Design review of a minibinder against a cyanobacterial low-complexity protein

The target is a low-complexity protein from Cyanobacteriota, possibly a single domain of it. Its sequence is: MRFFHLATLGLIAPLFLSNPVQAFDPIHVQKLLSTGECSGCDLSGADLRGAHLIGADLREANLKGANLTDANLEGADLSGANLMGANLTEAFLTNADMRQTNLDGVNFAQATINDANVYGASMNDLNITNATIYNTAIGVGGEDLEDYKGWP

The binding site consists mostly of loops. It combines acidic side chains, accessible backbone groups and a few hydrophobic residues, including a tryptophan in the target's C-terminal tail.

The starting binder has 66 residues: MKKKIKIDINKPFKFSKHVIKKHKKKTEKLLKEGKADELVERVGNSEPIQKFIYDNFGKDLYDKYF

The two are predicted to dock like this:
Amino acid sequence: MRFFHLATLGLIAPLFLSNPVQAFDPIHVQKLLSTGECSGCDLSGADLRGAHLIGADLREANLKGANLTDANLEGADLSGANLMGANLTEAFLTNADMRQTNLDGVNFAQATINDANVYGASMNDLNITNATIYNTAIGVGGEDLEDYKGWP
Amino acid sequence: MKKKIKIDINKPFKFSKHVIKKHKKKTEKLLKEGKADELVERVGNSEPIQKFIYDNFGKDLYDKYF
Repeated sequence: MRFFHLATLGLIAPLFLSNPVQAFDPIHVQKLLSTGECSGCDLSGADLRGAHLIGADLREANLKGANLTDANLEGADLSGANLMGANLTEAFLTNADMRQTNLDGVNFAQATINDANVYGASMNDLNITNATIYNTAIGVGGEDLEDYKGWP
Repeated sequence: MKKKIKIDINKPFKFSKHVIKKHKKKTEKLLKEGKADELVERVGNSEPIQKFIYDNFGKDLYDKYF
């Protein structure tokens, strides 16, 4: 059995090359949870269920496919983040800044999204089943940021 | 196998330095413009954001408006 096969296919240098990094950086998760400071972090696919991320700095973070079920993101800054395909079921996003985010395929089922800023976000294929949405232009677009004033 | 992330639910949360700076600047602007009523309305009943006000602007400002 050739050890080379693992080096070329699965772990080091696969024949087809693995997909782009789909696994989070554990050090970035630790930094996020301990300090709340994770601008530009790689958190793709991270298990952040129930995380206390109130007021976190997640600007431009890679959260693609992350599990944020039950996470509290109240007041967090997610502007420019990639949340494509992330699971935000039952998450708290009140006063979150999600400007210019990629929200494509996000599951917001039963989430609370009050007074959040979604200006310029991409919002294809959302699931908002039973979500609580107030003063937030989630879904079909049409946002009046001049009238929305959420957390200053 | 998923890694377990230890979260101490009794640990006080702390806003990031970026979020503090951003919202201090905006809050100070509202107060300078005489718009304290707007600040109160926009903070509302959010316990985390009221704590932000207490921690970053002090007890006297917090007691005056909240």

Nothing here was measured experimentally; all structures and binding effects are computational predictions. Each design is made from the best one so far, called the parent, and is compared with it.

The first design carries Ile7→Phe and Lys22→Arg, and it ranks worse than the starting binder. In the parent, loop residue Ile7 rests against target Ala51 and His52, while Lys22 in helix 1 forms salt bridges with target Asp77 and Asp97, close to Arg99. The larger side chains may fit poorly, but the variant cannot be placed reliably, so the cause is uncertain.

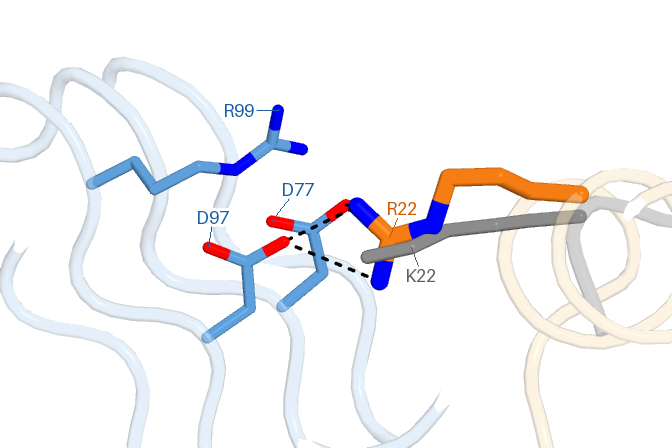
Lys22→Arg beside target Asp77, Asp97 and Arg99, with the old side chain gray, the new one orange and target residues blue. Here and below, any dashes link polar atoms that lie close in one sampled model; only those that persist from model to model count as bonds in the text.

For Arg42→Lys with Asn45→Arg, the predicted effect is positive. Arg42 in helix 2 contacts target Gly150 and Pro152; in a shifted pose, Lys42 lies against Tyr148 and Trp151 and hydrogen-bonds through its backbone to Asn95. In the following loop, Asn45 has no steady partner, whereas Arg45 forms a salt bridge with target Asp115 and meets Tyr134. Its length and charge plausibly help, though neither mutation is tested alone. This design becomes the parent.

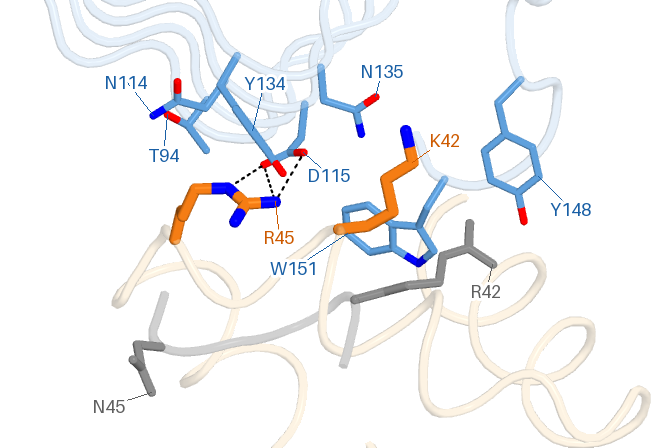
Arg42→Lys and Asn45→Arg with target Asp115, Tyr134, Tyr148 and Trp151.

Lys42→Arg with Arg45→Asp is inferior by the score. The pose shifts again, returning Arg42 to target Gly150 and Pro152, while Asp45 loses the contacts with target Asp115 and Tyr134. A short acidic side chain probably suits the approach to Asp115 poorly. The parent keeps Lys42 and Arg45.

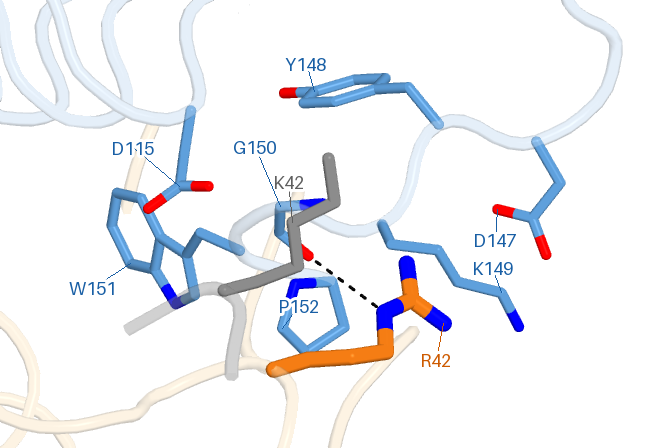
Lys42→Arg with target Asp115 and the tail from Asp147 to Pro152.

His23→Leu and Lys26→Ala, both in helix 1, make the design far less likely to bind, by the model. His23 hydrogen-bonds to the backbone of target Gly75 and touches Trp151, and Lys26 bonds to the backbone of the target's tail. Neither new side chain can form hydrogen bonds, which may explain why no dependable pose emerges.

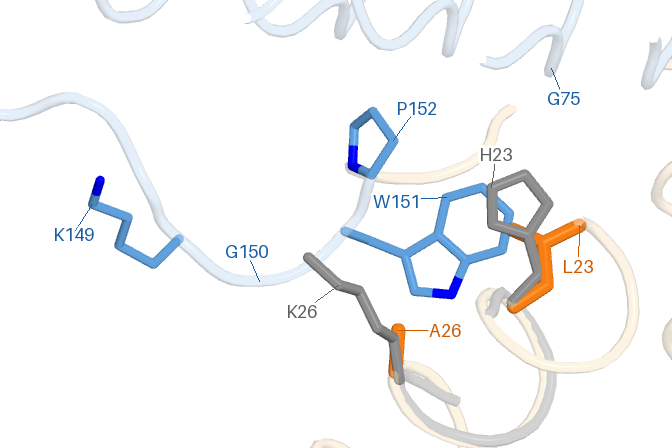
His23→Leu and Lys26→Ala laid onto the parent's pose, near target Gly75 and Lys149 to Pro152.

The design with Lys22→His and Arg45→Ser ranks far worse. It removes the side chains that pair with target Asp77, Asp97 and Asp115. Its placement is uncertain, but serine and a mostly neutral histidine are unlikely to replace those salt bridges.

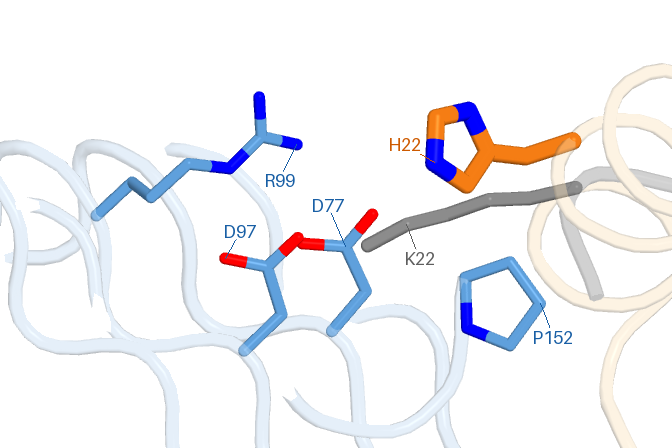
Lys22→His among target Asp77, Asp97, Arg99 and Pro152.

Pro12→Ile with Lys26→Tyr is expected to reduce affinity sharply. Loop residue Pro12 only grazes target His52, though it may stiffen the binder locally. Tyrosine may be unable to reproduce the bonds from Lys26 to the backbone of target Lys149, Gly150 and Pro152. The predicted complex is too uncertain to check either idea.

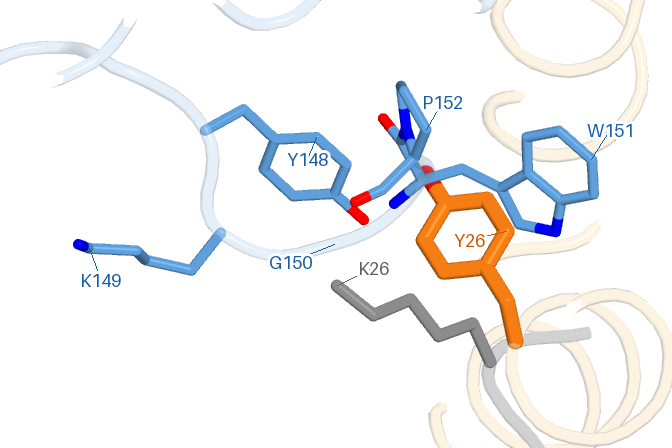
Lys26→Tyr overlaid on the parent's pose, beside target Tyr148 to Pro152.

With Phe13→Tyr and His18→Ser, the predicted effect is strongly negative. In the parent, loop residue Phe13 sits against a target patch including His52, Leu53 and Ile54, and His18 in helix 1 hydrogen-bonds to target Arg59 and Asp77. The variant has no clear binding mode. Serine may be too short for those bonds, and the tyrosine hydroxyl may be hard to accommodate.

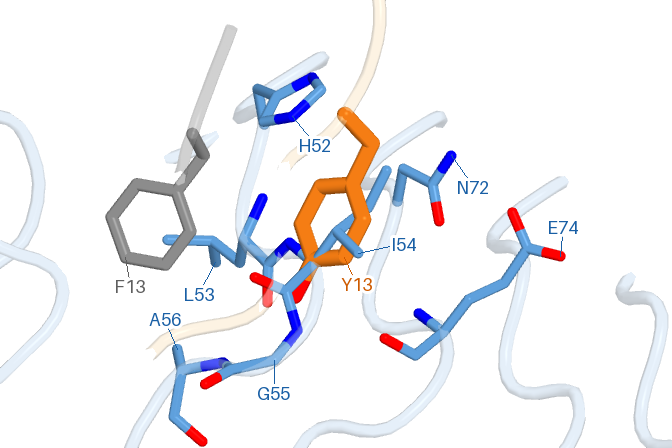
Phe13→Tyr laid onto the parent's pose, near target His52 to Ala56, Asn72 and Glu74.

His23→Val with Leu39→Tyr is far inferior by the score. Both His23 and Leu39, which is in helix 2, touch target Trp151. Valine cannot keep histidine's bond to target Gly75, and tyrosine could crowd the tryptophan, although there is no trustworthy pose to confirm this.

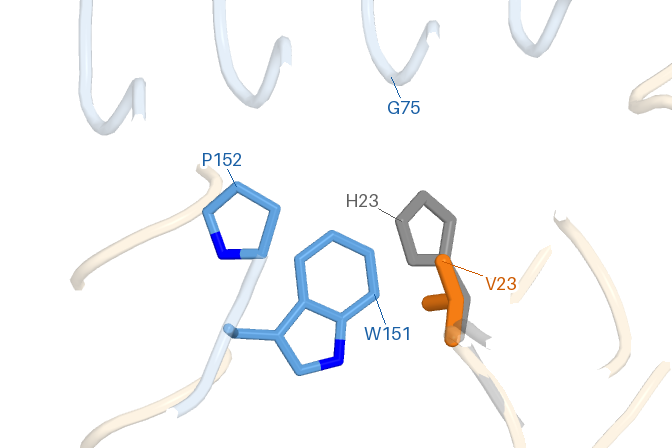
His23→Val overlaid on the parent's pose, with target Gly75, Trp151 and Pro152.

Combining Phe13→Thr and Lys42→Glu gives a design that ranks worse. The pose shifts, and Thr13 holds none of the phenylalanine's contacts. Glu42 retains its backbone bond to target Asn95 but no longer lies against Tyr148 or Trp151. Reduced packing in both regions is a likely cause.

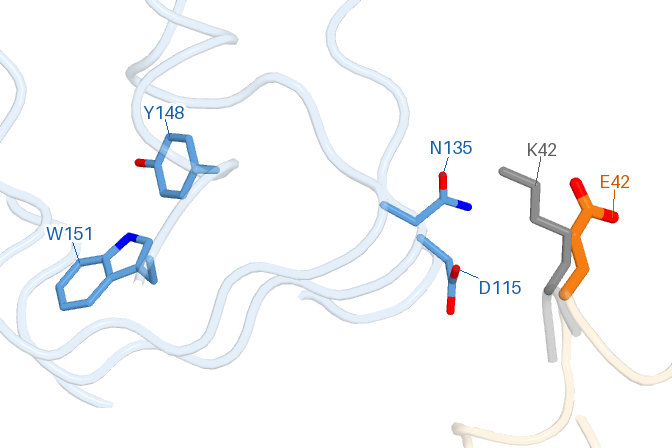
Lys42→Glu with target Asp115, Asn135, Tyr148 and Trp151.

Ile7→Gln and Ser16→His leave the design much less likely to bind, by the model. Ile7 has no stable contact in this parent, but Ser16, just before helix 1, bonds to the backbone of target Gly55 through both its backbone and its side chain. So close an approach may leave no room for histidine, though the variant's position is unresolved.

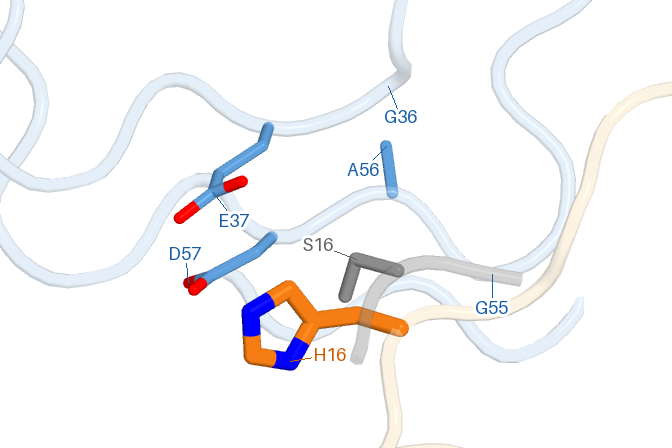
Ser16→His near target Gly36, Glu37 and Gly55 to Asp57.

Lys17→Pro with Val19→Thr is superior by the score. At the start of helix 1, Pro17 rests against target Glu37, replacing a backbone hydrogen bond, and proline is often well tolerated in a helix's first turn. Thr19 keeps valine's contact with target Gly55 and adds a hydrogen bond to its backbone, a plausible gain at almost the same size. Either mutation could be responsible, and both pass into the new parent.

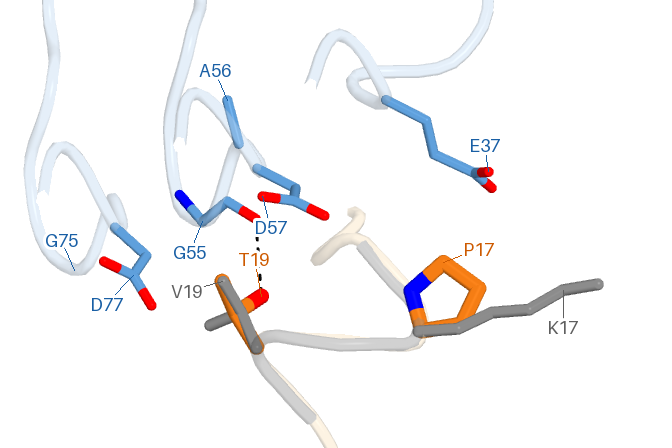
Lys17→Pro and Val19→Thr with target Glu37, Gly55, Asp57 and Asp77.

The pairing of Lys14→His and Glu41→Phe ranks far worse. Loop residue Lys14 only brushes target Ile54, and Glu41 in helix 2 has marginal contact with target Asp115 and Tyr134. The variant cannot be docked with confidence, and these light contacts do not explain so large a drop.

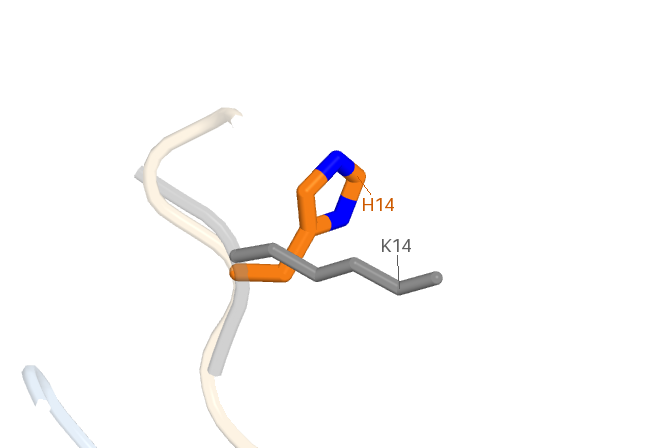
Lys14→His, with no target residue close enough to be drawn.

His18→Lys with Arg45→Ser has a strongly negative predicted effect. His18 bonds to both target Arg59 and Asp77; lysine could suit the aspartate but repel the arginine. Serine also cannot maintain the salt bridge from position 45 to target Asp115. No reliable pose results, and either loss could contribute.

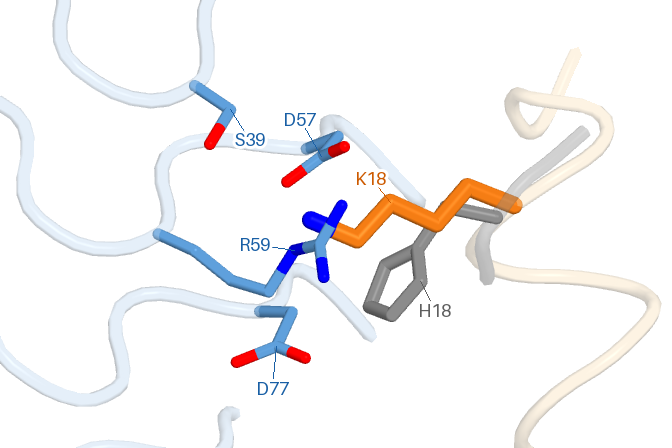
His18→Lys laid onto the parent's pose, among target Ser39, Asp57, Arg59 and Asp77.

Lys3→Asn with Ile49→Met is expected to enhance affinity. Position 3, in the N-terminal loop, has no lasting target contact before or after. Met49 in helix 3 touches target Asn95 and Trp151, as isoleucine does, while binder Ser16 gains contact with target Ala56, and binder Lys22 with Asp77 and Pro152. Flexible methionine may let the interface settle more closely, but its contribution is not isolated. Both mutations are carried forward.

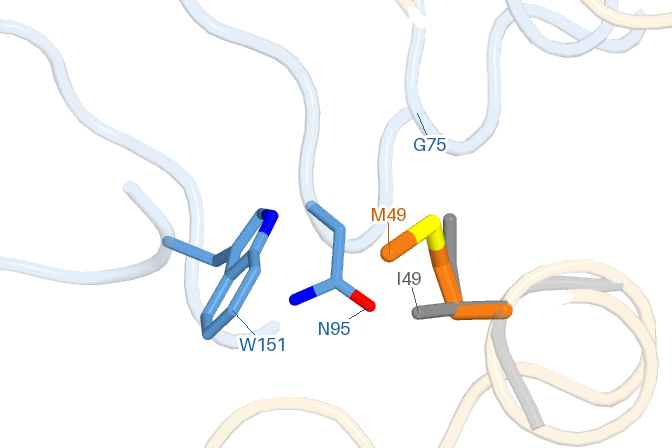
Ile49→Met beside target Gly75, Asn95 and Trp151.

A design bearing Lys42→His and Ser46→Lys is far inferior by the score. His42 stays against target Gly150 and Trp151, exchanging a hydrogen bond to the Lys149 backbone for one to Asp115. In the adjacent loop, Lys46 touches target Glu74 and Thr94 but loses serine's hydrogen bond to Glu74 and forms no salt bridge. This suggests that a complementary charge is not enough without suitable geometry.

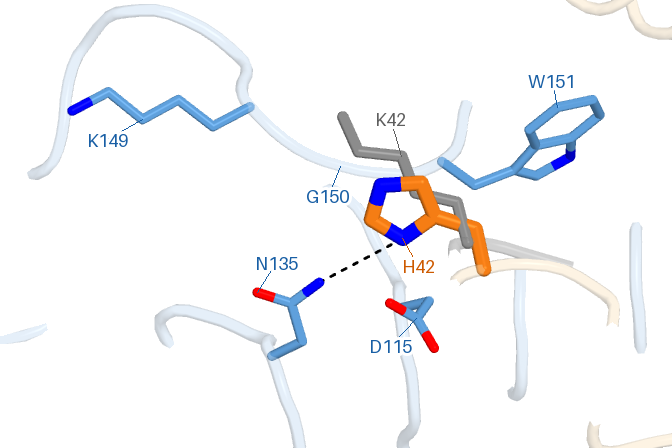
Lys42→His with target Asp115, Lys149, Gly150 and Trp151.

Lys26→Gln and Leu30→Arg together rank far worse. In this parent, both helix 1 positions lie against target Trp151. Gln26 meets Pro152 instead, Arg30 stays on the tryptophan, and binder His23 loses its hydrogen bond to it. The mutations seem to disturb the fit around the target's tail.

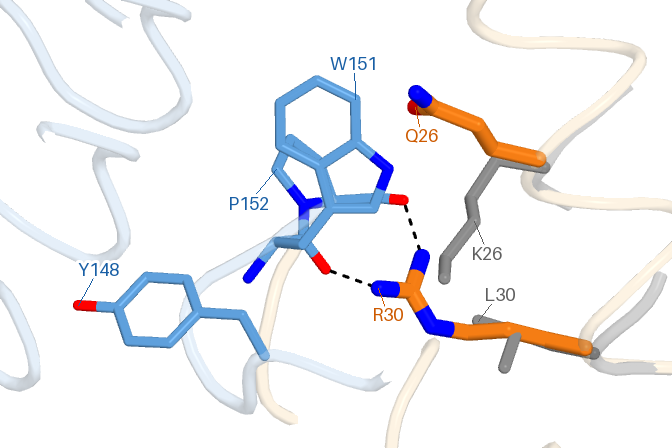
Lys26→Gln and Leu30→Arg near target Tyr148, Trp151 and Pro152.

By the model, Arg45→Tyr with Met49→Ile is far less likely to bind. Tyr45 gives up the salt bridge to target Asp115 and the contacts with Asn114 and Tyr134. Ile49 keeps target Asn95 but loses Trp151. Earlier parents tolerate isoleucine here, which points toward the missing arginine, although both changes may matter.

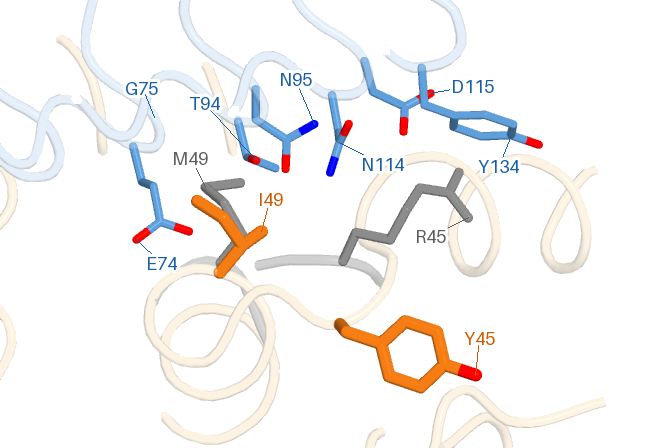
Arg45→Tyr and Met49→Ile with target Asn95, Asn114, Asp115 and Tyr134.

Leu30→Ile with Ser46→Asp is expected to reduce affinity greatly. Aspartate puts a negative charge where serine bonds to target Glu74, and isoleucine reshapes a side chain that touches target Trp151. Charge repulsion is a reasonable suspect, but the bound arrangement is poorly defined.

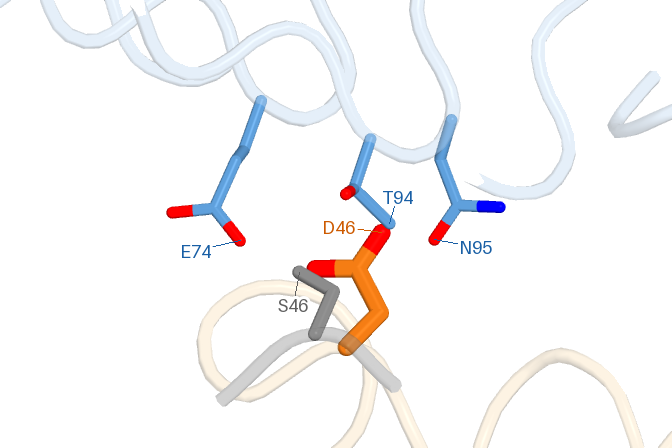
Ser46→Asp overlaid on the parent's pose, beside target Glu74, Thr94 and Asn95.

For Thr27→Val with Pro48→Leu, the predicted effect is strongly negative. Val27 in helix 1 makes fuller contact with target Trp151 than threonine does, but binder His23 loses its packing there. Leu48 in helix 3 keeps target Ile54 and loses Glu74. Proline's compact ring may help position this helix, though the effects of the two mutations cannot be separated.

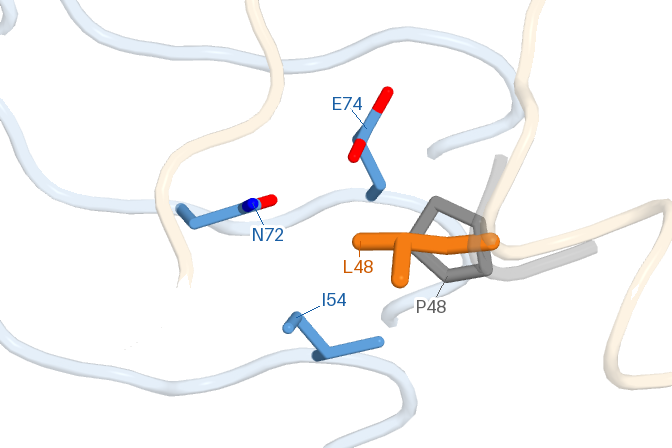
Pro48→Leu near target Ile54, Asn72 and Glu74.

The best design overall carries Lys3→Asn, Lys17→Pro, Val19→Thr, Arg42→Lys, Asn45→Arg and Ile49→Met. It ranks far better than the starting binder, and its interface is predicted with confidence. Its sequence is: MKNKIKIDINKPFKFSPHTIKKHKKKTEKLLKEGKADELVEKVGRSEPMQKFIYDNFGKDLYDKYF

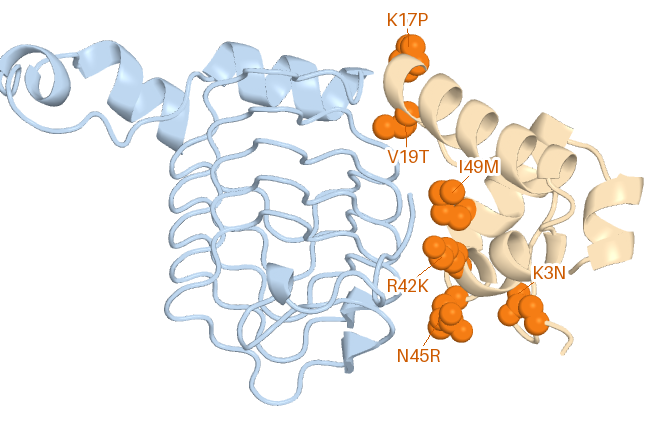
The whole final complex, with the target pale blue, the binder pale orange and side chains that differ from the start as orange spheres.

Because the mutations come in pairs, preferences at single positions remain inferences. The predictions favor a binder that surrounds target Trp151 with nonpolar surface, supplied here by Leu30, Leu39, Val43, Met49 and the long side chains of Lys26 and Lys42. Binder His23 adds a ring that both touches the tryptophan and hydrogen-bonds to it and to target Gly75. Binder Phe13, Phe15 and Pro48 cover the other hydrophobic anchor, target Ile54.

On the polar surface, the predictions favor long basic side chains where they reach aspartates: binder Lys22 for target Asp77 and Asp97, and binder Arg45 for target Asp115. Elsewhere they favor compact hydrogen-bonding residues, with binder His18 between target Arg59 and Asp77, Ser16 and Thr19 on the backbone of target Gly55, and Ser46 at target Glu74. Pro17 fits at the start of helix 1. They disfavor designs that remove those salt bridges, replace His18 or His23, add bulk at position 16, put either charge at position 46, or loosen the packing around target Ile54 and Trp151.